The starting design is a 93-residue minibinder that lays its beta sheet against the flagellum biosynthesis repressor protein FlbT.

Target sequence: MALKLTLKPDEKIIVNGCEMRNSSRRHVMIIESHADVVRGHDLLDEGDAATPVSRVYYLIQCVLVRANLRDKLVPVIQKDLATLATIFGGSNLSQIFEAASFVSLSDYYKALRALRPVMRYEAELLTFKVGQAVRDDFDMPAPPAAAPAVSEYAR

Starting design: MSEEERLMRIYPDWAIEVAIDALKKNGLFKPEDKLYYAKLESVEITDEGLSFRARVAVIKGKGLYVYDVEIILFPDGKKSVRLVSSKEFKLGQ

Structure prediction before any mutation:
């Protein structure tokens, strides 16, 4: 079956490793045969790859689009995935191993897909908001008082 | 470009170092722990001086501790450092 894509103005996508950007207005595209598509909301810009998992994701995204970077970046990607595998456990660990396997097979699309849940989990850990979300963690162990302390913590 | 945006470009390395040093001095970042992430999240000009918010994540055994640290830089060049919040996450969930 054909894949119908409704593209937002200026939306970036990757189709079978080809990076594309929609024009200034909405378009509908029909892809008639099989294609590996990465939608704009699953793409990172370089500036957004600030966390360890997102950095690896971005590197894999780079080699998906530019095959000439593979020899330089794939060893880095595999080293970074191995480091992440010493840190995460459970389903995240399984997904990291899956991503590493797909990188070894040069299936960078599936490697990205395997890492998305890990990246989402990492973002939840690292981006909680101060002042509005502190009470959500009121059972967290309080660290020793920092110098200087203000007693604003919800504990 | 706002003044806060300019300050965000000047101060990140300093603010991150100050935050990590405060965590170390308070026993929250020990020699066996590993730095996972550190970022200057914002700077704000206040009546007291410059207020920096840094987020630092530290691996402690099987857990990840995410700290929000406030640094106030006073006009006289002195600073104060405050732990705003912390949260522990298990890195297998």
């Amino acid at each position: 079956m054909a894949l119908k894509l409704t593209l937002k103005p200026d939306e970036k996508i990757i189709v079978n490793g080809c990076e594309m950007r929609n024009s200034s207005r909405r378009h509908v595209m029909i892809i008639e045969s099989h294609a590996d598509v990465v939608r704009g909301h699953d793409l990172l810009d370089e500036g957004d790859a600030a966390t360890p998992v997102s950095r690896v994701y971005y590197l894999i995204q780079c080699v998906l689009v530019r095959a000439n970077l593979r020899d330089k970046l794939v060893p880095v990607i595999q080293k970074d995935l191995a480091t992440l595998a010493t840190i995460f456990g459970g389903s995240n660990l399984s997904q990291i191993f899956e991503a590493a396997s797909f990188v070894s097979l040069s299936d960078y699309y599936k490697a990205l897909r395997a890492l998305r849940p890990v990246m989402r989990y990492e973002a939840e850990l690292l981006t909680f908001k101060v002042g509005q979300a502190v009470r959500d963690d009121f059972d967290m162990p309080a660290p020793p008082a920092a110098a200087p302390a203000v007693s604003e913590y919800a504990r | 470009m706002s003044e806060e945006e300019r300050l965000m470009r000047i101060y990140p390395d300093w603010a991150i170092e100050v935050a990590i040093d405060a965590l170390k001095k308070n026993g929250l970042f020990k020699p066996e722990d590993k730095l996972y992430y550190a970022k200057l999240e914002s700077v704000e000009i206040t009546d007291e001086g410059l207020s920096f918010r840094a987020r630092v994540a530290v691996i402690k055994g099987k857990g990840l501790y995410v700290y929000d640290v406030e640094i106030i830089l006073f006009p006289d060049g002195k600073k104060s450092v405050r732990l705003v919040s912390s949260k522990e996450f298990k890195l297998g969930q």

The binder's Tyr36 nestles among FlbT's Pro52, Ile87, Phe88 and Leu126 and hydrogen-bonds to its Glu122. Binder Arg55 hydrogen-bonds to the target backbone, while binder Leu64, Val66, Lys87 and Phe89 cover FlbT's Leu125 and Phe128. All structures and binding effects here are computed predictions, with no lab test behind them. Each round mutates the baseline, meaning the best binder so far.

Round 1 tries Glu88→Asp on strand 4, where the glutamate has no lasting contact with FlbT. We'd expect binding on par with the baseline's. The binder shifts, but aspartate finds no partner either, so side-chain length probably matters little here. Glu88 stays.

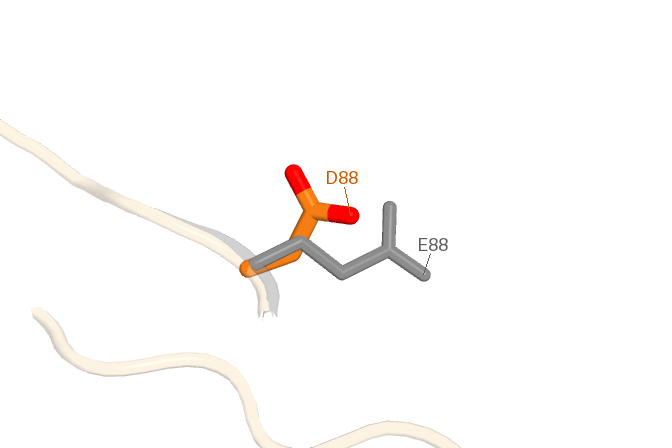
Glu88→Asp, with the old side chain gray and the new one orange; target residues, blue in these close-ups, are too distant to appear. Dashes in these pictures mark polar contacts in a single prediction; the text follows the consensus of the predictions, so the two can differ.

Round 2 is Lys90→Arg, on the same strand, where the lysine grazes FlbT's Tyr121. In the modelled complex, the variant binds about as favorably as the baseline. Arginine offers the same charge and the same faint contact, which likely explains the tie. Lys90 stays.

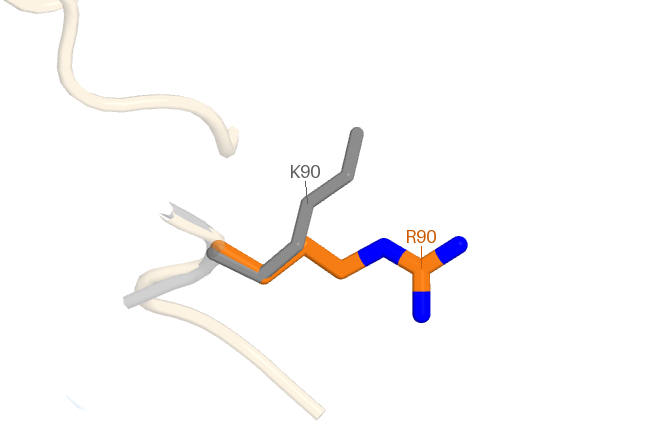
Lys90→Arg, with no target residue near enough to draw.

Round 3 combines Asp21→Asn/Gly63→Ser/Lys79→Ala, on helix 1, strand 3 and strand 4. None of the original residues consistently touches the target. Predicted affinity increases, and this becomes the baseline. The pose shifts, Ala79 brushes FlbT's Ala142, and binder Leu83 gains packing against target Met140. Asn21 and Ser63 stay out of contact. The added hydrophobic packing may help, but no single mutation can be credited.

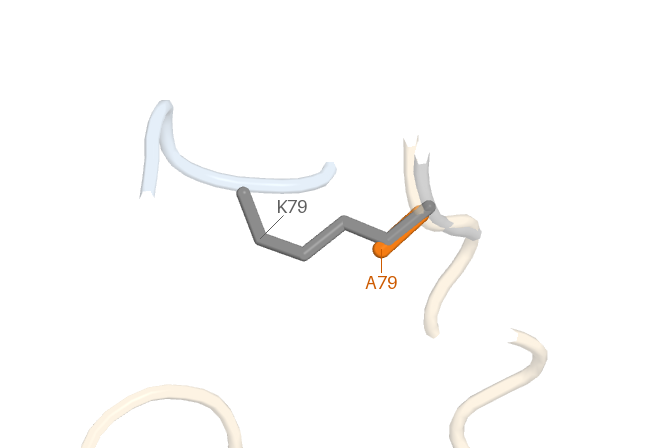
Lys79→Ala, with no target residue within drawing range.

Round 4 makes Glu70→Asp on strand 3, at a position with no persistent target contact. The complex is predicted to be more stable, so Asp70 is carried forward. The shorter side chain keeps its negative charge and doesn't engage FlbT either, so the contacts leave this gain unexplained.

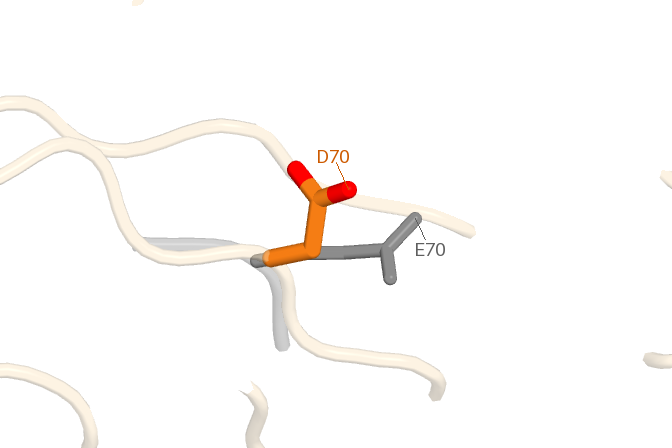
Glu70→Asp, with no target residue close enough to show.

Round 5 tests Val81→Ala on strand 4. The valine rests against FlbT's Met140, and their backbones share a hydrogen bond. Binding is likely to be comparable, so Val81 stays. Alanine moves the backbone bond to target Phe138 and touches both that residue and Met140. Binder helix 1 gains contacts with FlbT's Phe138 and Asp139, while binder Ala22 loses Met140. The gains and losses plausibly cancel.

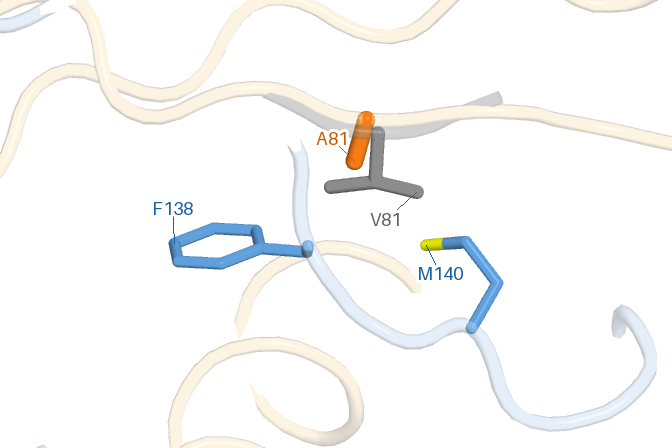
Val81→Ala beside target Phe138 and Met140.

Round 6 is Ser85→Gly on strand 4, where the serine only skims FlbT's Val134. Predicted binding is far down against the baseline, and the mutation is dropped. Glycine holds no target contact. Losing such a light touch hardly explains the size of the effect, though glycine's flexibility may loosen the strand.

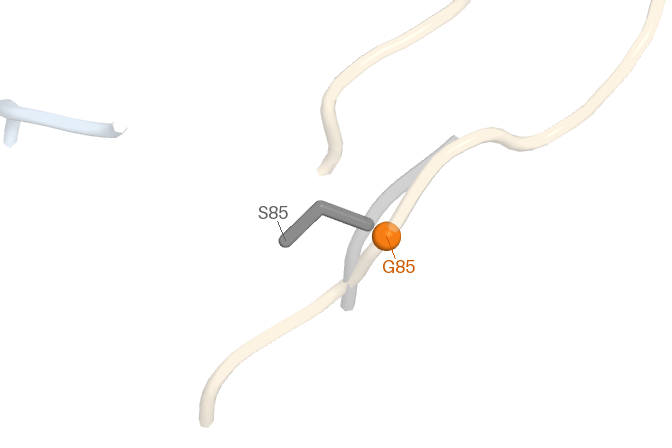
Ser85→Gly, with no target residue near enough to include.

Round 7 tries Leu83→Val on strand 4. The leucine lies against FlbT's Phe138 and Met140 and makes a backbone hydrogen bond with the former. We'd expect much weaker binding than the baseline's, so Leu83 stays. In the altered pose, valine bonds to the backbone of target Val134 instead, and binder Tyr11 and Trp14 lose their hold on FlbT's Ala147–Pro148 stretch. Valine may be too short to keep this part of the target's tail in place.

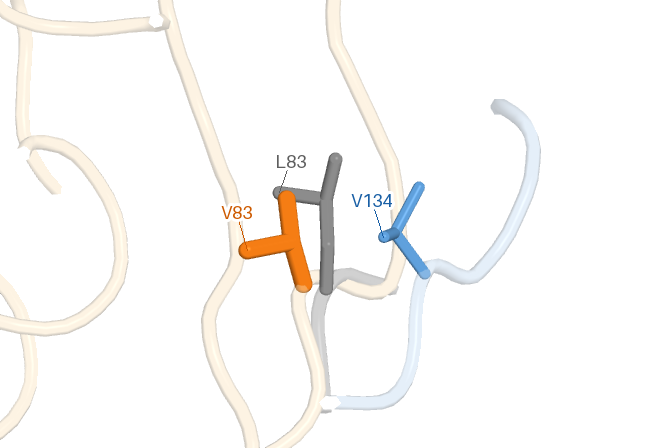
Leu83→Val with target Val134.

Round 8 combines Tyr11→Arg/Val69→Ala/Leu73→Tyr, the first on helix 1 and the others on strand 3. The original residues touch FlbT's Pro148, Met140 and Ala147, respectively. The modelled variant binds far less favorably and is set aside. The binder moves, all three positions lose contact, and its Ile10 and Trp14 also let go of the tail. These nonpolar partners probably suit the original side chains better, but the three effects can't be separated.

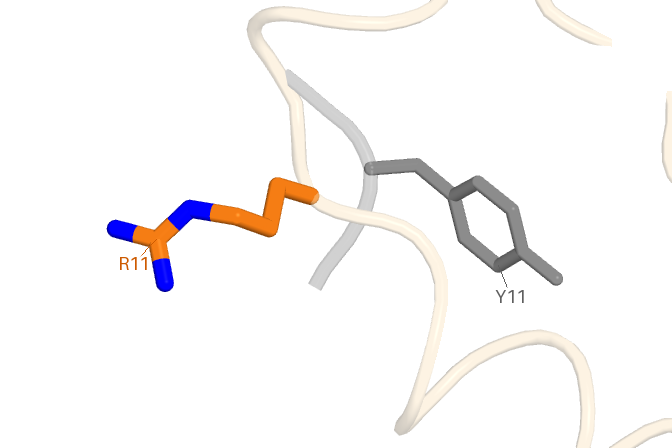
Tyr11→Arg, with no target residue close enough to draw.

Round 9 makes Tyr36→Ile on strand 1. In the baseline, the tyrosine contacts FlbT's Pro52, Ile87 and Leu126 and hydrogen-bonds to its Glu122. Binding is predicted to be far poorer, so Tyr36 stays. The variant can't be placed reliably on the target, leaving its contacts unknown. Isoleucine lacks both the flat ring and the hydroxyl, and this pocket may need tyrosine's particular mix of shape and hydrogen bonding.

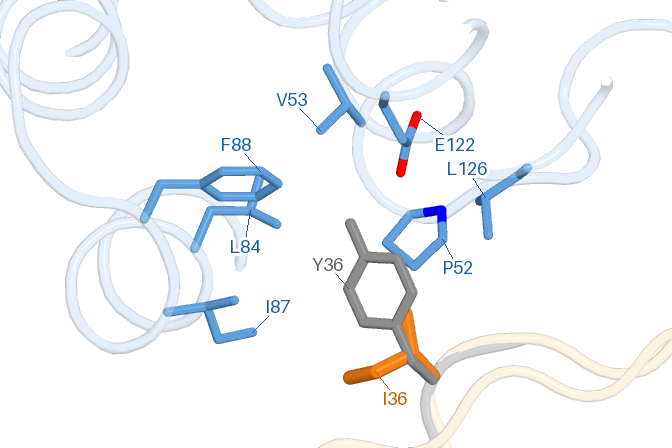
Tyr36→Ile overlaid on the baseline pose, among target Pro52, Ile87, Phe88, Glu122 and Leu126.

Round 10 is Ser85→Ile, again replacing the serine that skims FlbT's Val134. Computed affinity decreases sharply, and Ser85 is retained. Isoleucine lightly touches target Val130, Gly131 and Ala133. The pose changes, and binder Ile10 and Tyr11 leave target Pro148 as helix 1 picks up other tail contacts. Since both glycine and isoleucine fare badly, a small polar side chain may fit best.

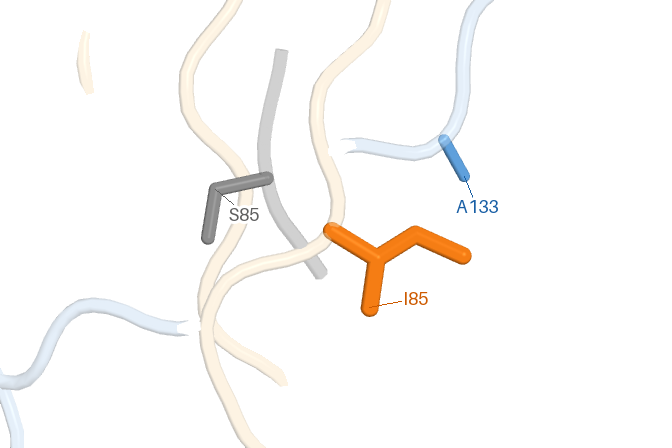
Ser85→Ile near target Ala133.

Round 11 tests Val81→Phe, replacing the valine that has both packing and a backbone bond with FlbT's Met140. The complex is predicted to be less stable, so the baseline stands. Phenylalanine still touches Met140 but loses the bond. Binder Ile10 also loses target Pro148, although binder Lys90 gains a hydrogen bond to target Tyr121. With alanine tolerated here, the likely problem is bulk disturbing how the tail lies along the strand.

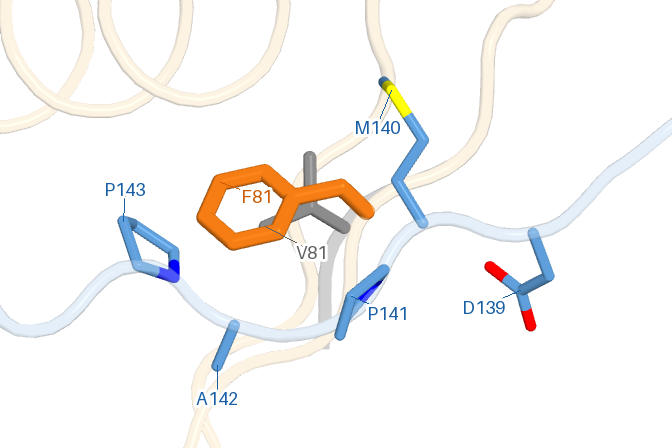
Val81→Phe alongside target Asp139 through Pro143.

Round 12 combines Val18→Ala/Lys25→Gly/Leu91→Phe. The first two, on helix 1, just reach FlbT's Ala145 and Pro141, respectively. Leu91, in a loop, sits against target Ile87 and Phe88 and shares a backbone bond with target Gly89. Predicted binding is far down, and none is kept. Both helix contacts vanish, and Phe91 keeps the packing but loses the bond. That loss could contribute, as could glycine destabilizing the helix.

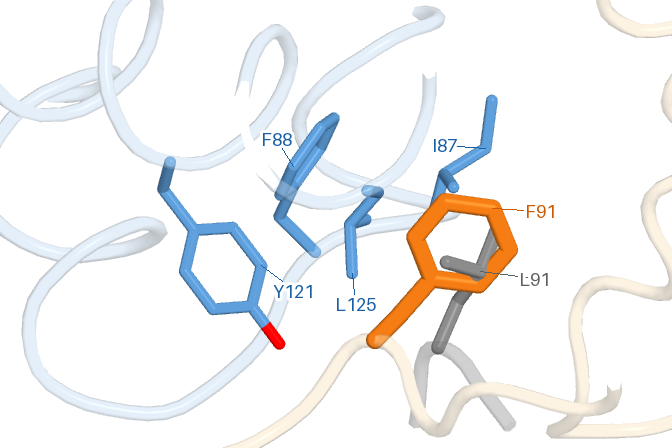
Leu91→Phe with target Ile87, Phe88, Tyr121 and Leu125.

Round 13 tries Leu23→Asn/Asn26→Lys/Asp68→Asn. Leu23 and Asn26 on helix 1 both contact FlbT's Met140, and Asp68 on strand 3 touches its Val130. We'd expect much weaker binding, so the baseline is unchanged. No dependable binding pose emerges. Adding polarity and charge around a greasy methionine is a plausible cause, though no mutation is tested alone.

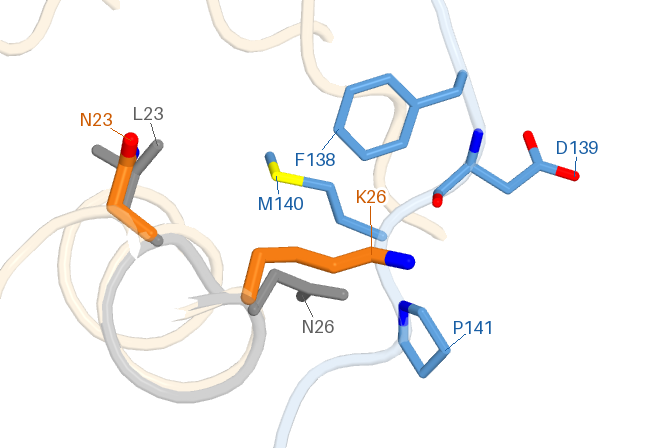
Leu23→Asn/Asn26→Lys overlaid on the baseline pose, with target Phe138, Asp139, Met140 and Pro141.

Round 14 makes Tyr37→Trp on strand 1, where the tyrosine lies against FlbT's Ala50, Thr51 and Leu126. The modelled variant binds more favorably and becomes the baseline. Tryptophan keeps target Thr51 and Leu126 but gives up Ala50. Its broader ring may cover the leucine better, although the contacts alone don't account for the gain.

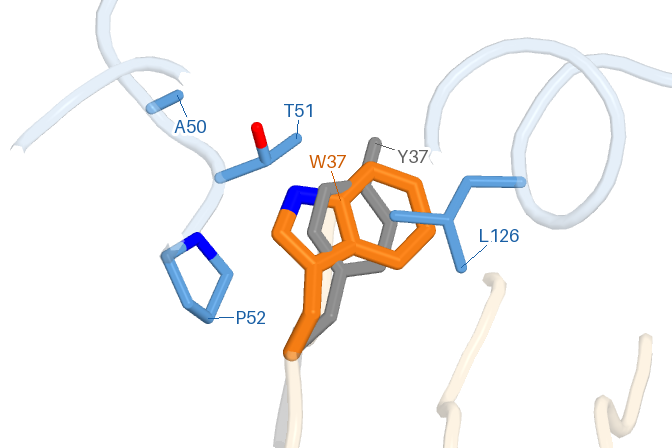
Tyr37→Trp with target Ala50, Thr51, Pro52 and Leu126.

Round 15 combines Leu28→Tyr/Tyr36→Trp/Leu91→Phe. Leu28, in a loop, grazes FlbT's Phe138, Tyr36 fills the pocket by target Glu122, and Leu91 engages target Ile87 through Gly89. Predicted affinity decreases steeply, and the set is discarded. The pose is too uncertain to read new contacts from. Tryptophan may not reproduce tyrosine's fit and hydrogen bond, but either of the other mutations could share the blame.

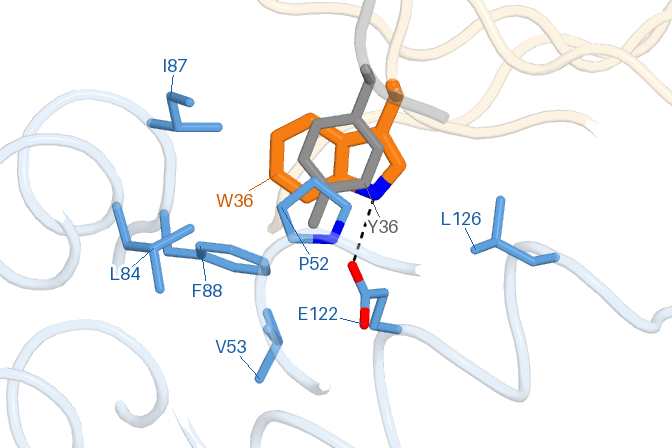
Tyr36→Trp among target Pro52, Ile87, Phe88, Glu122 and Leu126.

The best design overall comes from round 14 and carries Asp21→Asn/Tyr37→Trp/Gly63→Ser/Glu70→Asp/Lys79→Ala. It is predicted to bind far better than the start, with a confidently modelled interface.

Final design: MSEEERLMRIYPDWAIEVAINALKKNGLFKPEDKLYWAKLESVEITDEGLSFRARVAVIKGKSLYVYDVDIILFPDGKASVRLVSSKEFKLGQ

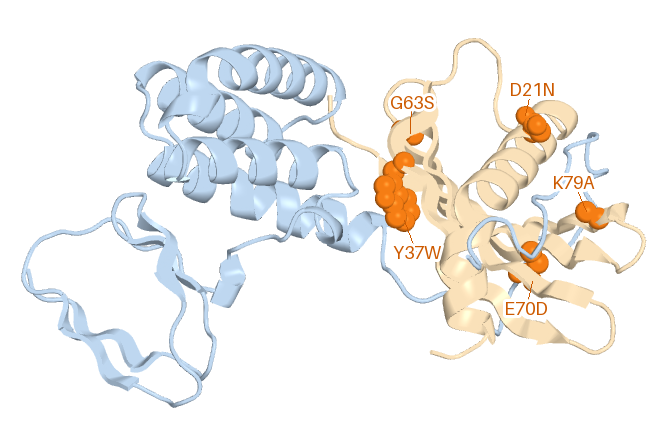
The final complex, with FlbT pale blue, the binder pale orange and the side chains that differ from the start as orange spheres.

For a FlbT binder, the predictions favor two neighboring aromatics: tyrosine at binder position 36, packing in the pocket and bonding to target Glu122, and tryptophan at 37, against target Thr51 and Leu126. Around them, binder Ile59 and Leu91 cover target Ile87, binder Leu64, Val66 and Phe89 cover the target's Leu125 and Phe128 patch, and binder Arg55 holds the target backbone. Those supporting roles rest mostly on modelled contacts alone.

The predictions also favor a largely nonpolar track for FlbT's tail. That means leucine at binder position 83 for target Phe138, a compact side chain at 81 for target Met140, and binder Ile10, Tyr11 and Trp14 around target Pro148. They argue against isoleucine at binder position 36, a bulky ring at 81, valine at 83, and trading Ser85 for glycine or isoleucine.